Nanobody variants against a heavy-metal transporting ATPase

A glutamate projects from a helix on our target, one turn from an arginine and close to a neighbouring strand. The target is the lead, cadmium, zinc and mercury transporting ATPase from Bacteroidota, possibly just one domain of it. What should a nanobody (VHH) offer such a surface?

Target sequence: MKHSYKITGMSCNGCRTKVETTLNAISGVEAIVTLEPAVAQITMEKHIPTSQIQEALTKAGNYTIEMENSNDTINETMENPKEKSCCCNNKK

Starting nanobody: EVQLVESGGGLVQPGRSLTLSCAASGFTHANNRMGWYRQAPGKQRELVAAIGPRLTHYADSVKGRFTISRDNAKNSIYLQMNSLRPEDTALYYCAALDLAIEEEYWGQGTQVTVSS

Folding the sequences together gives this model.
């Protein structure tokens, strides 16, 4: 079952990679995460509540996830990214 | 050592097709996520298509025209690009994410130019 989720808090590719790896570590989950748009495409073998996914992301950093609705308005776009703080990279 | 080698780019006229190939070697973990990204001059790099063991995803701008596929025996992925448009012109990169060590690897890119 494939679902789209909006993700807030990713500001660079290192954040995206961390989020993607974190989601893929959840048993029975496959995920592909993009930065722009900030979305995760997630497939689950069995339903996993969004709150459980959020718990995993919270351990990885200051990231928020919520299910994307199909009745969107004009620009589902970017959340206002007031704080584009990059928590990732630094390693390089 | 992980290596990603792309091929298949070129100059083509609108409406034509191209197939890109990416051969991967040196991975120590079989369960990798691979994909194609592109970057046009002056723009951000964007995901075009990605493929994992059970999941395939396409950007909306290419859905229905591009198809990603994978040949596990050759450790390669392919991007079939049909009905090419000038806005598809970009440097196309193959990328792989090794989930075991959280490392992402990129090829050098192959240029695709669609112009009449």
């Amino acid at each position: 079952m494939k679902h789209s989720y909006k993700i807030t808090g990713m500001s660079c590719n290192g954040c995206r990679t961390k989020v993607e790896t974190t989601l893929n570590a959840i048993s029975g989950v496959e995920a592909i995460v993009t930065l722009e748009p900030a979305v995760a495409q997630i497939t689950m073998e069995k339903h996993i509540p969004t709150s459980q996914i959020q718990e995993a992301l919270t351990k990885a950093g200051n990231y928020t996830i919520e299910m994307e609705n199909s009745n969107d308005t004009i620009n589902e776009t970017m959340e206002n990214p007031k704080e584009k703080s990059c928590c990732c990279n630094n390693k390089k | 050592e992980v290596q990603l080698v792309e091929s298949g780019g070129g100059l083509v006229q609108p409406g034509r097709s191209l197939t890109l190939s990416c051969a991967a070697s040196g991975f120590t973990h079989a369960n990798n996520r691979m994909g194609w990204y592109r970057q046009a001059p002056g723009k951000q790099r964007e995901l075009v298509a990605a493929i994992g063991p059970r999941l395939t995803h396409y950007a909306d701008s290419v859905k229905g025209r591009f198809t990603i596929s994978r040949d596990n025996a050759k450790n390669s992925i392919y991007l079939q690009m049909n009905s090419l448009r000038p806005e598809d012109t970009a440097l196309y990169y193959c990328a792989a994410l090794d989930l075991a060590i959280e490392e992402e690897y990129w090829g050098q890119g192959t240029q695709v130019t669609v112009s009449s």

Every structure and every effect on binding here is predicted by computer, and none is measured. Residues are numbered sequentially along each chain, without an antibody numbering scheme.

That glutamate is the target's E20, on a helical face running from N13 to N24, and the strand runs from E30 to T34. The starting binder sets CDR3 against the helix and CDR2 against the strand, while its CDR1 residue R33 touches both. Each variant is made from the incumbent, the best design so far, and compared with it.

1. Would R to K at position 54, in CDR2, tighten or loosen the grip on the target? Result: likely neither, by prediction, so the incumbent stays. Lysine loses arginine's packing against target E30 but keeps the backbone hydrogen bond to it. That bond needs no particular side chain, and the charge is preserved, which may explain the tolerance.

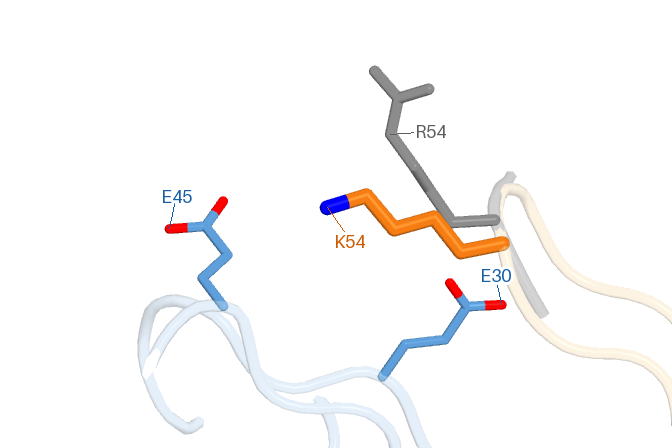
R to K at position 54, with the old side chain gray, the new one orange, and target residues E30 and E45 blue. Here and below, any dashes link polar atoms that lie close in one sampled model; the text follows the consensus of the predictions, so the two can differ.

2. What is the net effect on binding of E to L at position 104, in CDR3? Result: a large predicted loss. The glutamate forms a salt bridge with target R16 and hydrogen bonds with target N13 and T17. Leucine's hydrocarbon side chain can do neither, and the variant cannot be placed reliably on the target, suggesting that these polar contacts anchor the loop.

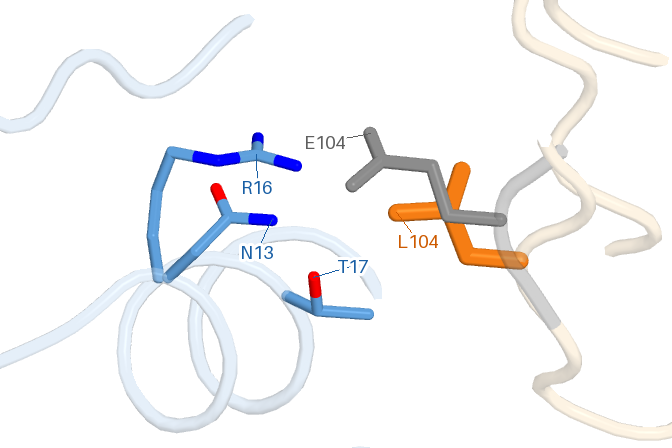
E to L at position 104, beside target N13, R16 and T17.

3. How does G to D at position 52, in CDR2, alter the way the binder recognises the target? Result: predicted recognition worsens sharply. The glycine only grazes target E30, and with aspartate no dependable binding arrangement emerges. Bringing a negative charge close to that glutamate is a plausible cause.

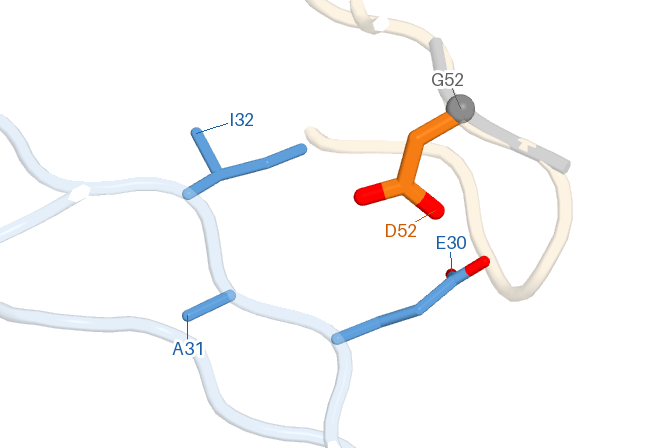
G to D at position 52, overlaid on the incumbent's pose beside target E30, A31 and I32.

4. Would R to D at position 33, together with E to D at position 102 in CDR3, tighten or loosen the grip? Result: loosen it greatly, in a prediction that yields no convincing complex. In the incumbent, R33 pairs with target E20 and rests on target I32, while E102 pairs with target K18 and rests on target T21. Reversing the charge opposite E20 looks costly, but this variant cannot separate the swaps.

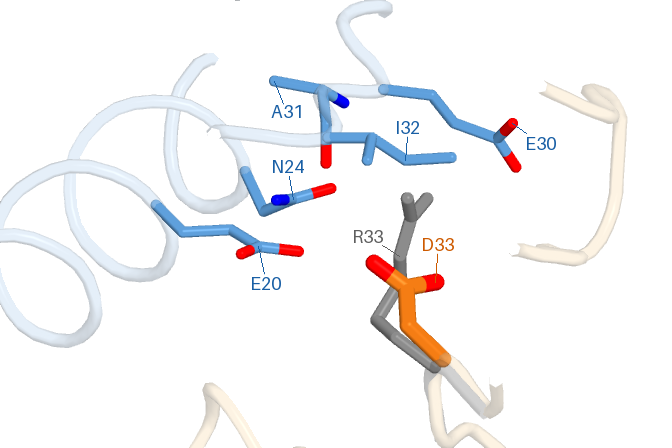
R to D at position 33, overlaid on the incumbent's pose near target E20, N24 and I32.

5. What is the net effect of L to Y at position 99 with E to D at position 102, both in CDR3? Result: a net gain in predicted binding, and both swaps are carried forward. Leucine simply lies against target N24. Tyrosine spreads across target E20, T21 and N24, hydrogen bonding to E20, N24 and the backbone of A31. The shorter acid at 102 trades the salt bridge with target K18 for hydrogen bonds to target T17 and T21. Both changes seem suited to a polar helix face, and neither can take the credit alone.

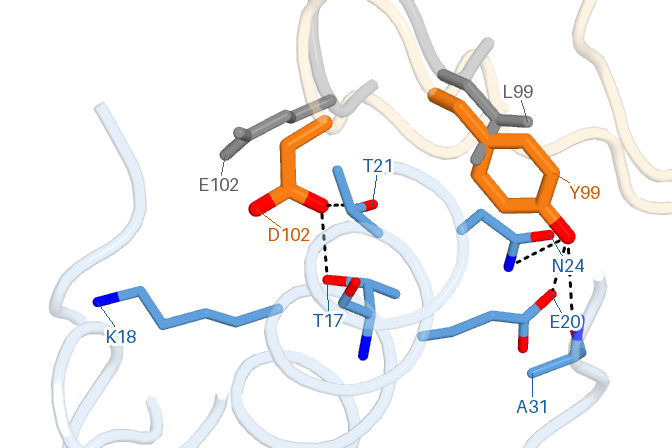
L to Y at position 99 and E to D at position 102, with target T17, K18, E20, T21, N24 and A31.

6. How does G to N at position 52 alter recognition? Result: predicted recognition is essentially unchanged, and glycine stays. Where glycine hardly reaches the strand, asparagine packs against target I32 and hydrogen bonds to the backbone of target A31. Other contacts shift, however: binder L55 loses its backbone bond to target E30, and binder H57 leaves target Q41. Gains and losses may cancel.

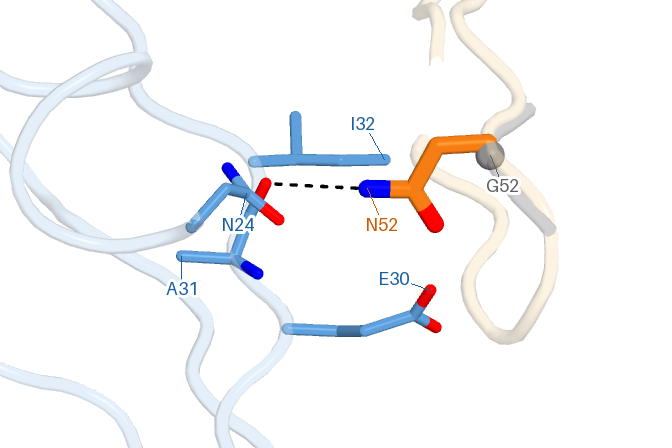
G to N at position 52, among target N24, E30, A31 and I32.

7. Would G to Y at position 52 tighten or loosen the grip? Result: loosen it severely, as modelled. Glycine sits at the fringe of target E30 and I32, and the tyrosine variant finds no reliable seat. Since asparagine is tolerated, there seems to be room for a modest side chain, but probably too little for this large ring.

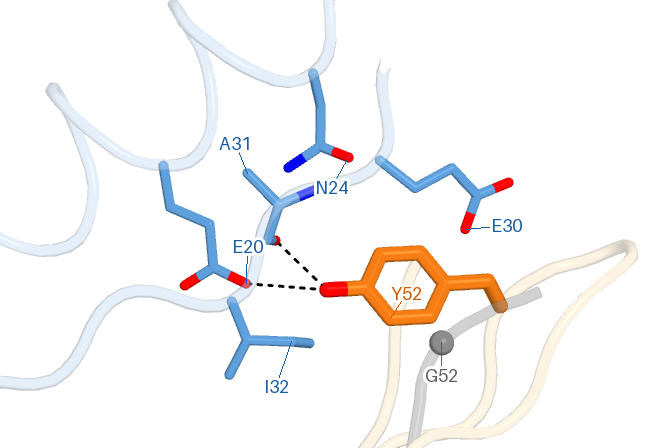
G to Y at position 52, with target E20, N24, E30, A31 and I32.

8. What is the net effect of Y to S at position 99? Result: a large loss in computed binding. Serine still touches target T21, but gives up tyrosine's contacts with target E20, N24 and A31. Both side chains carry a hydroxyl, so the likely difference is the ring, which supplies packing surface and holds that hydroxyl within reach of its partners.

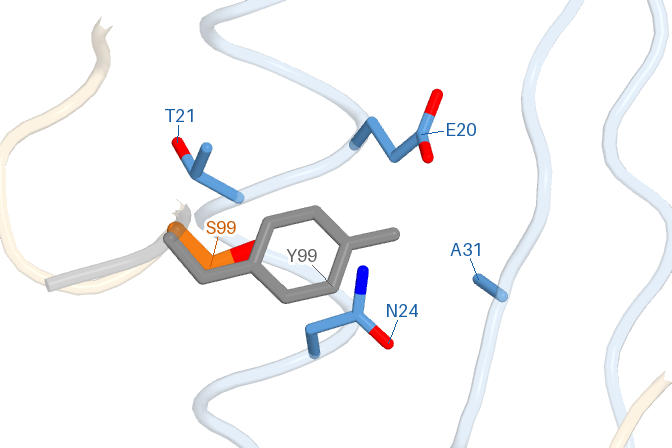
Y to S at position 99, facing target E20, T21, N24 and A31.

9. How does P to R at position 53, in CDR2, alter recognition? Result: predicted recognition improves, and this variant becomes the incumbent. Proline rests against target E30, whereas arginine hydrogen bonds to it through the backbone. Proline lacks a backbone NH, so replacing it may supply a missing donor. A positive charge near the glutamate could help too, although no salt bridge appears from this position.

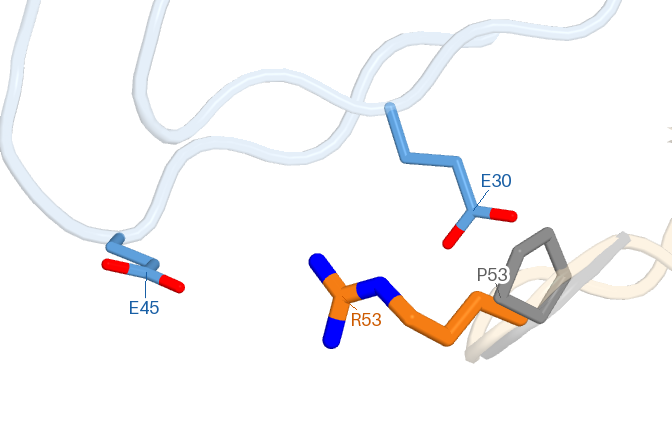
P to R at position 53, near target E30 and E45.

10. Would R to F at position 33, with Y to E at position 99, tighten or loosen the grip? Result: the predicted grip is far looser, with no trustworthy placement of the binder. Both original residues engage target E20, arginine by a salt bridge and tyrosine by hydrogen bonding and packing. The pair of swaps removes a positive partner and brings in a negative neighbour, so either or both could be responsible.

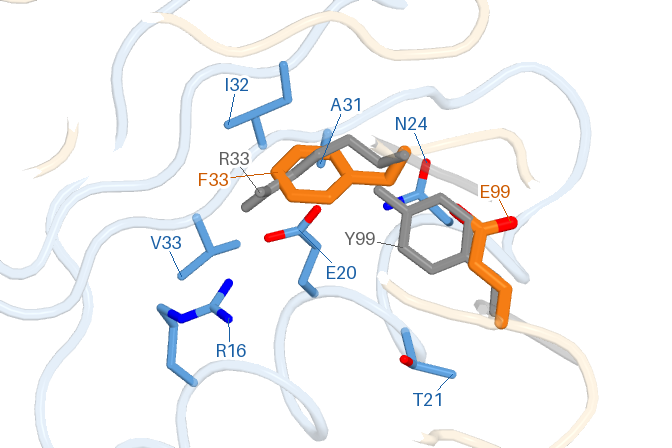
R to F at position 33 and Y to E at position 99, overlaid on the incumbent's pose near target R16, E20, N24 and I32.

11. What is the net effect of L to K at position 97, in CDR3? Result: a heavy loss in predicted binding. Leucine lies against target T17 and E20. We might expect lysine to pair with that glutamate, yet no well-defined complex emerges. Perhaps its charge is too costly to bury here, or comes too close to target R16.

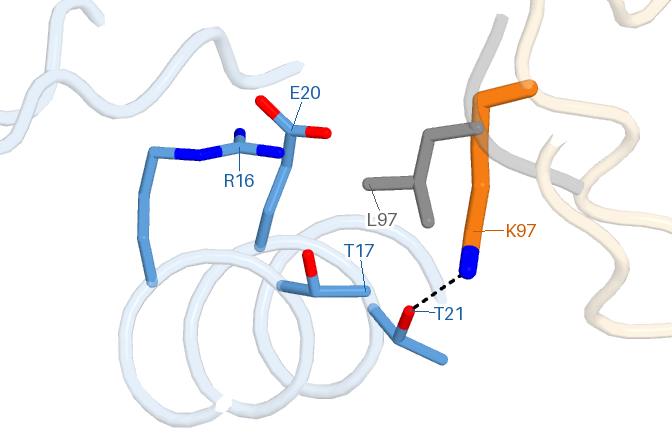
L to K at position 97, beside target R16, T17, E20 and T21.

12. How does G to N at position 52 alter recognition in the present incumbent? Result: modelled recognition improves, and the swap is kept. Asparagine again replaces glycine's glancing contact with packing on target I32 and a bond to the backbone of target A31, but now it also packs against and hydrogen bonds to target E30. Binder R33 gains a bond to the backbone of target V33, while binder Y99 loses its bond to target N24. The only sequence difference from variant 6 is arginine at 53, which suggests that a neighbour can decide what a swap is worth.

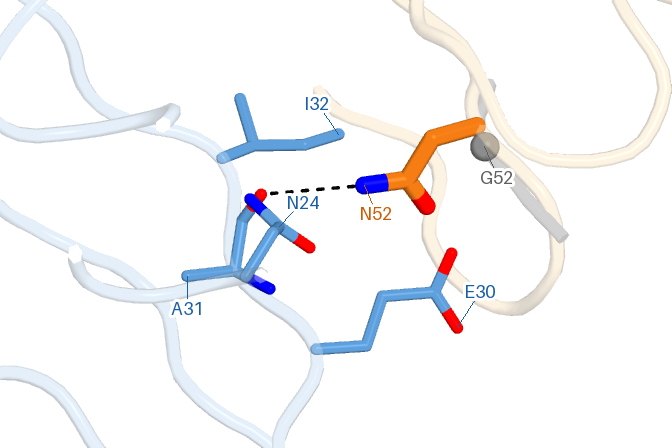
G to N at position 52, with target N24, E30, A31 and I32.

13. Would Y to R at position 99 tighten or loosen the grip? Result: loosen it markedly, by prediction. Tyrosine hydrogen bonds to target E20 and lies across it and target N24. Arginine merely brushes target T21 and makes no salt bridge. A complementary charge apparently offers little when the side chain does not settle against its partner.

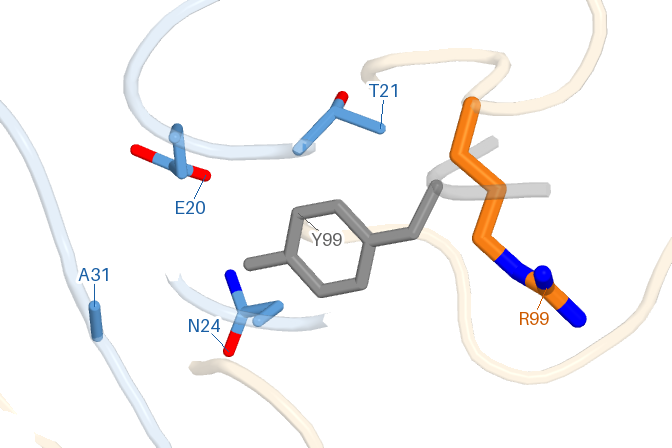
Y to R at position 99, near target E20, T21, N24 and A31.

14. What is the net effect of R to I at both positions 33 and 54? Result: a large net loss in predicted binding. Isoleucine at 33 still touches target E20, but loses the salt bridge to it and the bond to the backbone of target V33. Isoleucine at 54 still touches target E30, but loses the backbone bond to it and the incumbent's salt bridge with target E45. Packing alone seems a poor substitute around these acids, though the cost of each swap is unknown.

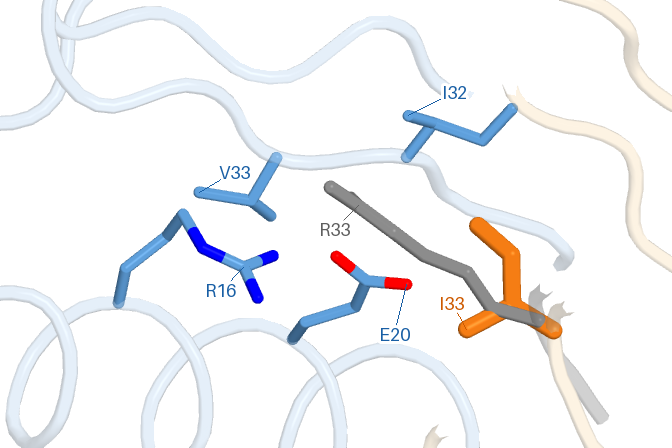
R to I at position 33, among target R16, E20, I32 and V33.

15. How do Y to N at position 99 and D to N at position 102 together alter recognition? Result: computed recognition becomes far worse. Asparagine at 99 hydrogen bonds to target N24 but no longer contacts target E20. At 102, the amide keeps the hydrogen bond to target T17 and drops the one to target T21. Losing E20 echoes the serine and arginine variants at 99, but the swap at 102 may also contribute.

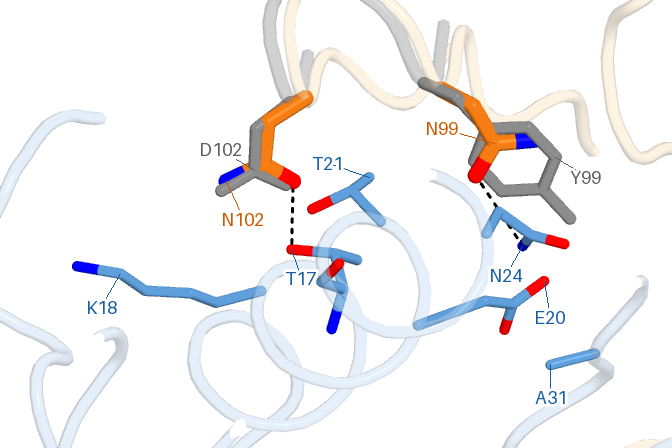
Y to N at position 99 and D to N at position 102, with target T17, E20, T21 and N24.

16. Would Y to H at position 99 tighten or loosen the grip? Result: loosen it, as predicted, though less than serine or arginine does. Histidine keeps the hydrogen bond to target E20 and the packing on E20 and N24, so its own contacts do not explain the decline. Changes in CDR2 may matter: binder N52 loses its bond to target E30, and binder L55 leaves target T43.

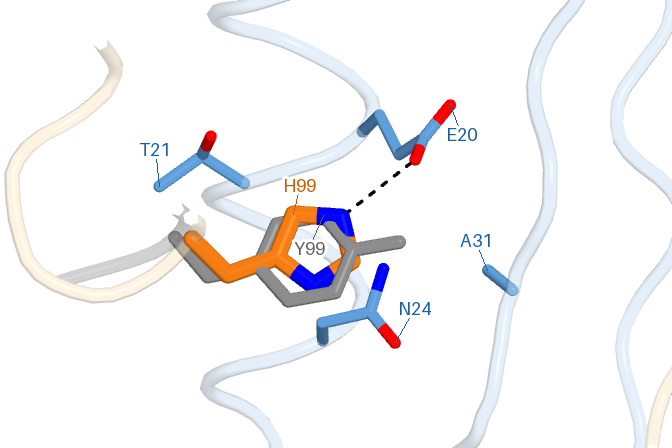
Y to H at position 99, beside target E20, T21, N24 and A31.

17. What is the net effect of R to T at position 53? Result: a net loss in predicted binding, so arginine stays. Threonine replaces the backbone bond to target E30 with a hydrogen bond of its own, and binder R54 gains a salt bridge to that glutamate. These contacts do not account for the loss. Reduced positive charge near target E30 and E45 is one possibility.

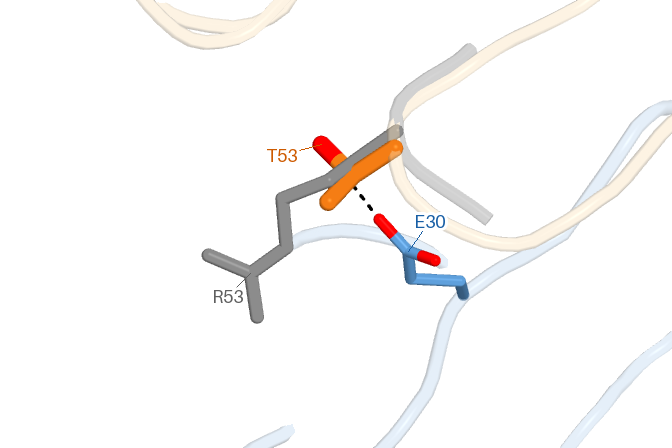
R to T at position 53, next to target E30.

The best design overall is variant 12. It carries G to N at position 52, P to R at position 53, L to Y at position 99 and E to D at position 102. It is predicted to bind far better than the starting nanobody, with moderate confidence in the modelled interface.

Final nanobody: EVQLVESGGGLVQPGRSLTLSCAASGFTHANNRMGWYRQAPGKQRELVAAINRRLTHYADSVKGRFTISRDNAKNSIYLQMNSLRPEDTALYYCAALDYAIDEEYWGQGTQVTVSS

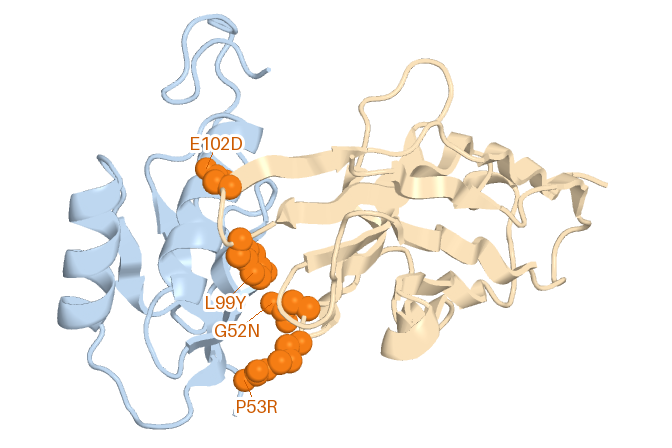
The final complex, with the target pale blue, the binder pale orange, and side chains that differ from the start as orange spheres.

So what does this target want from a binder? Along the helix, the predictions favor surrounding target E20 with an arginine at binder position 33, a nonpolar leucine at 97 and a tyrosine at 99, whose ring combines packing with hydrogen bonding. They also favor glutamate at 104, facing target N13 and R16. Aspartate at 102 bonds to target T17 and T21, although positions 33 and 102 are only ever tested alongside other swaps.

Along the strand, the predictions favor arginine at 53 and, in its company, asparagine at 52, engaging target E30 and the backbone of A31. Position 54 accepts arginine or lysine in the starting design. Binder A50, L55 and H57 supply packing around target I32, though none is varied here.

The predictions disfavor aspartate or tyrosine at 52, proline or threonine at 53, lysine at 97, leucine at 104, and every tested variant that gives up the tyrosine at 99. Matching the target's charges appears to help only where the side chain also fits.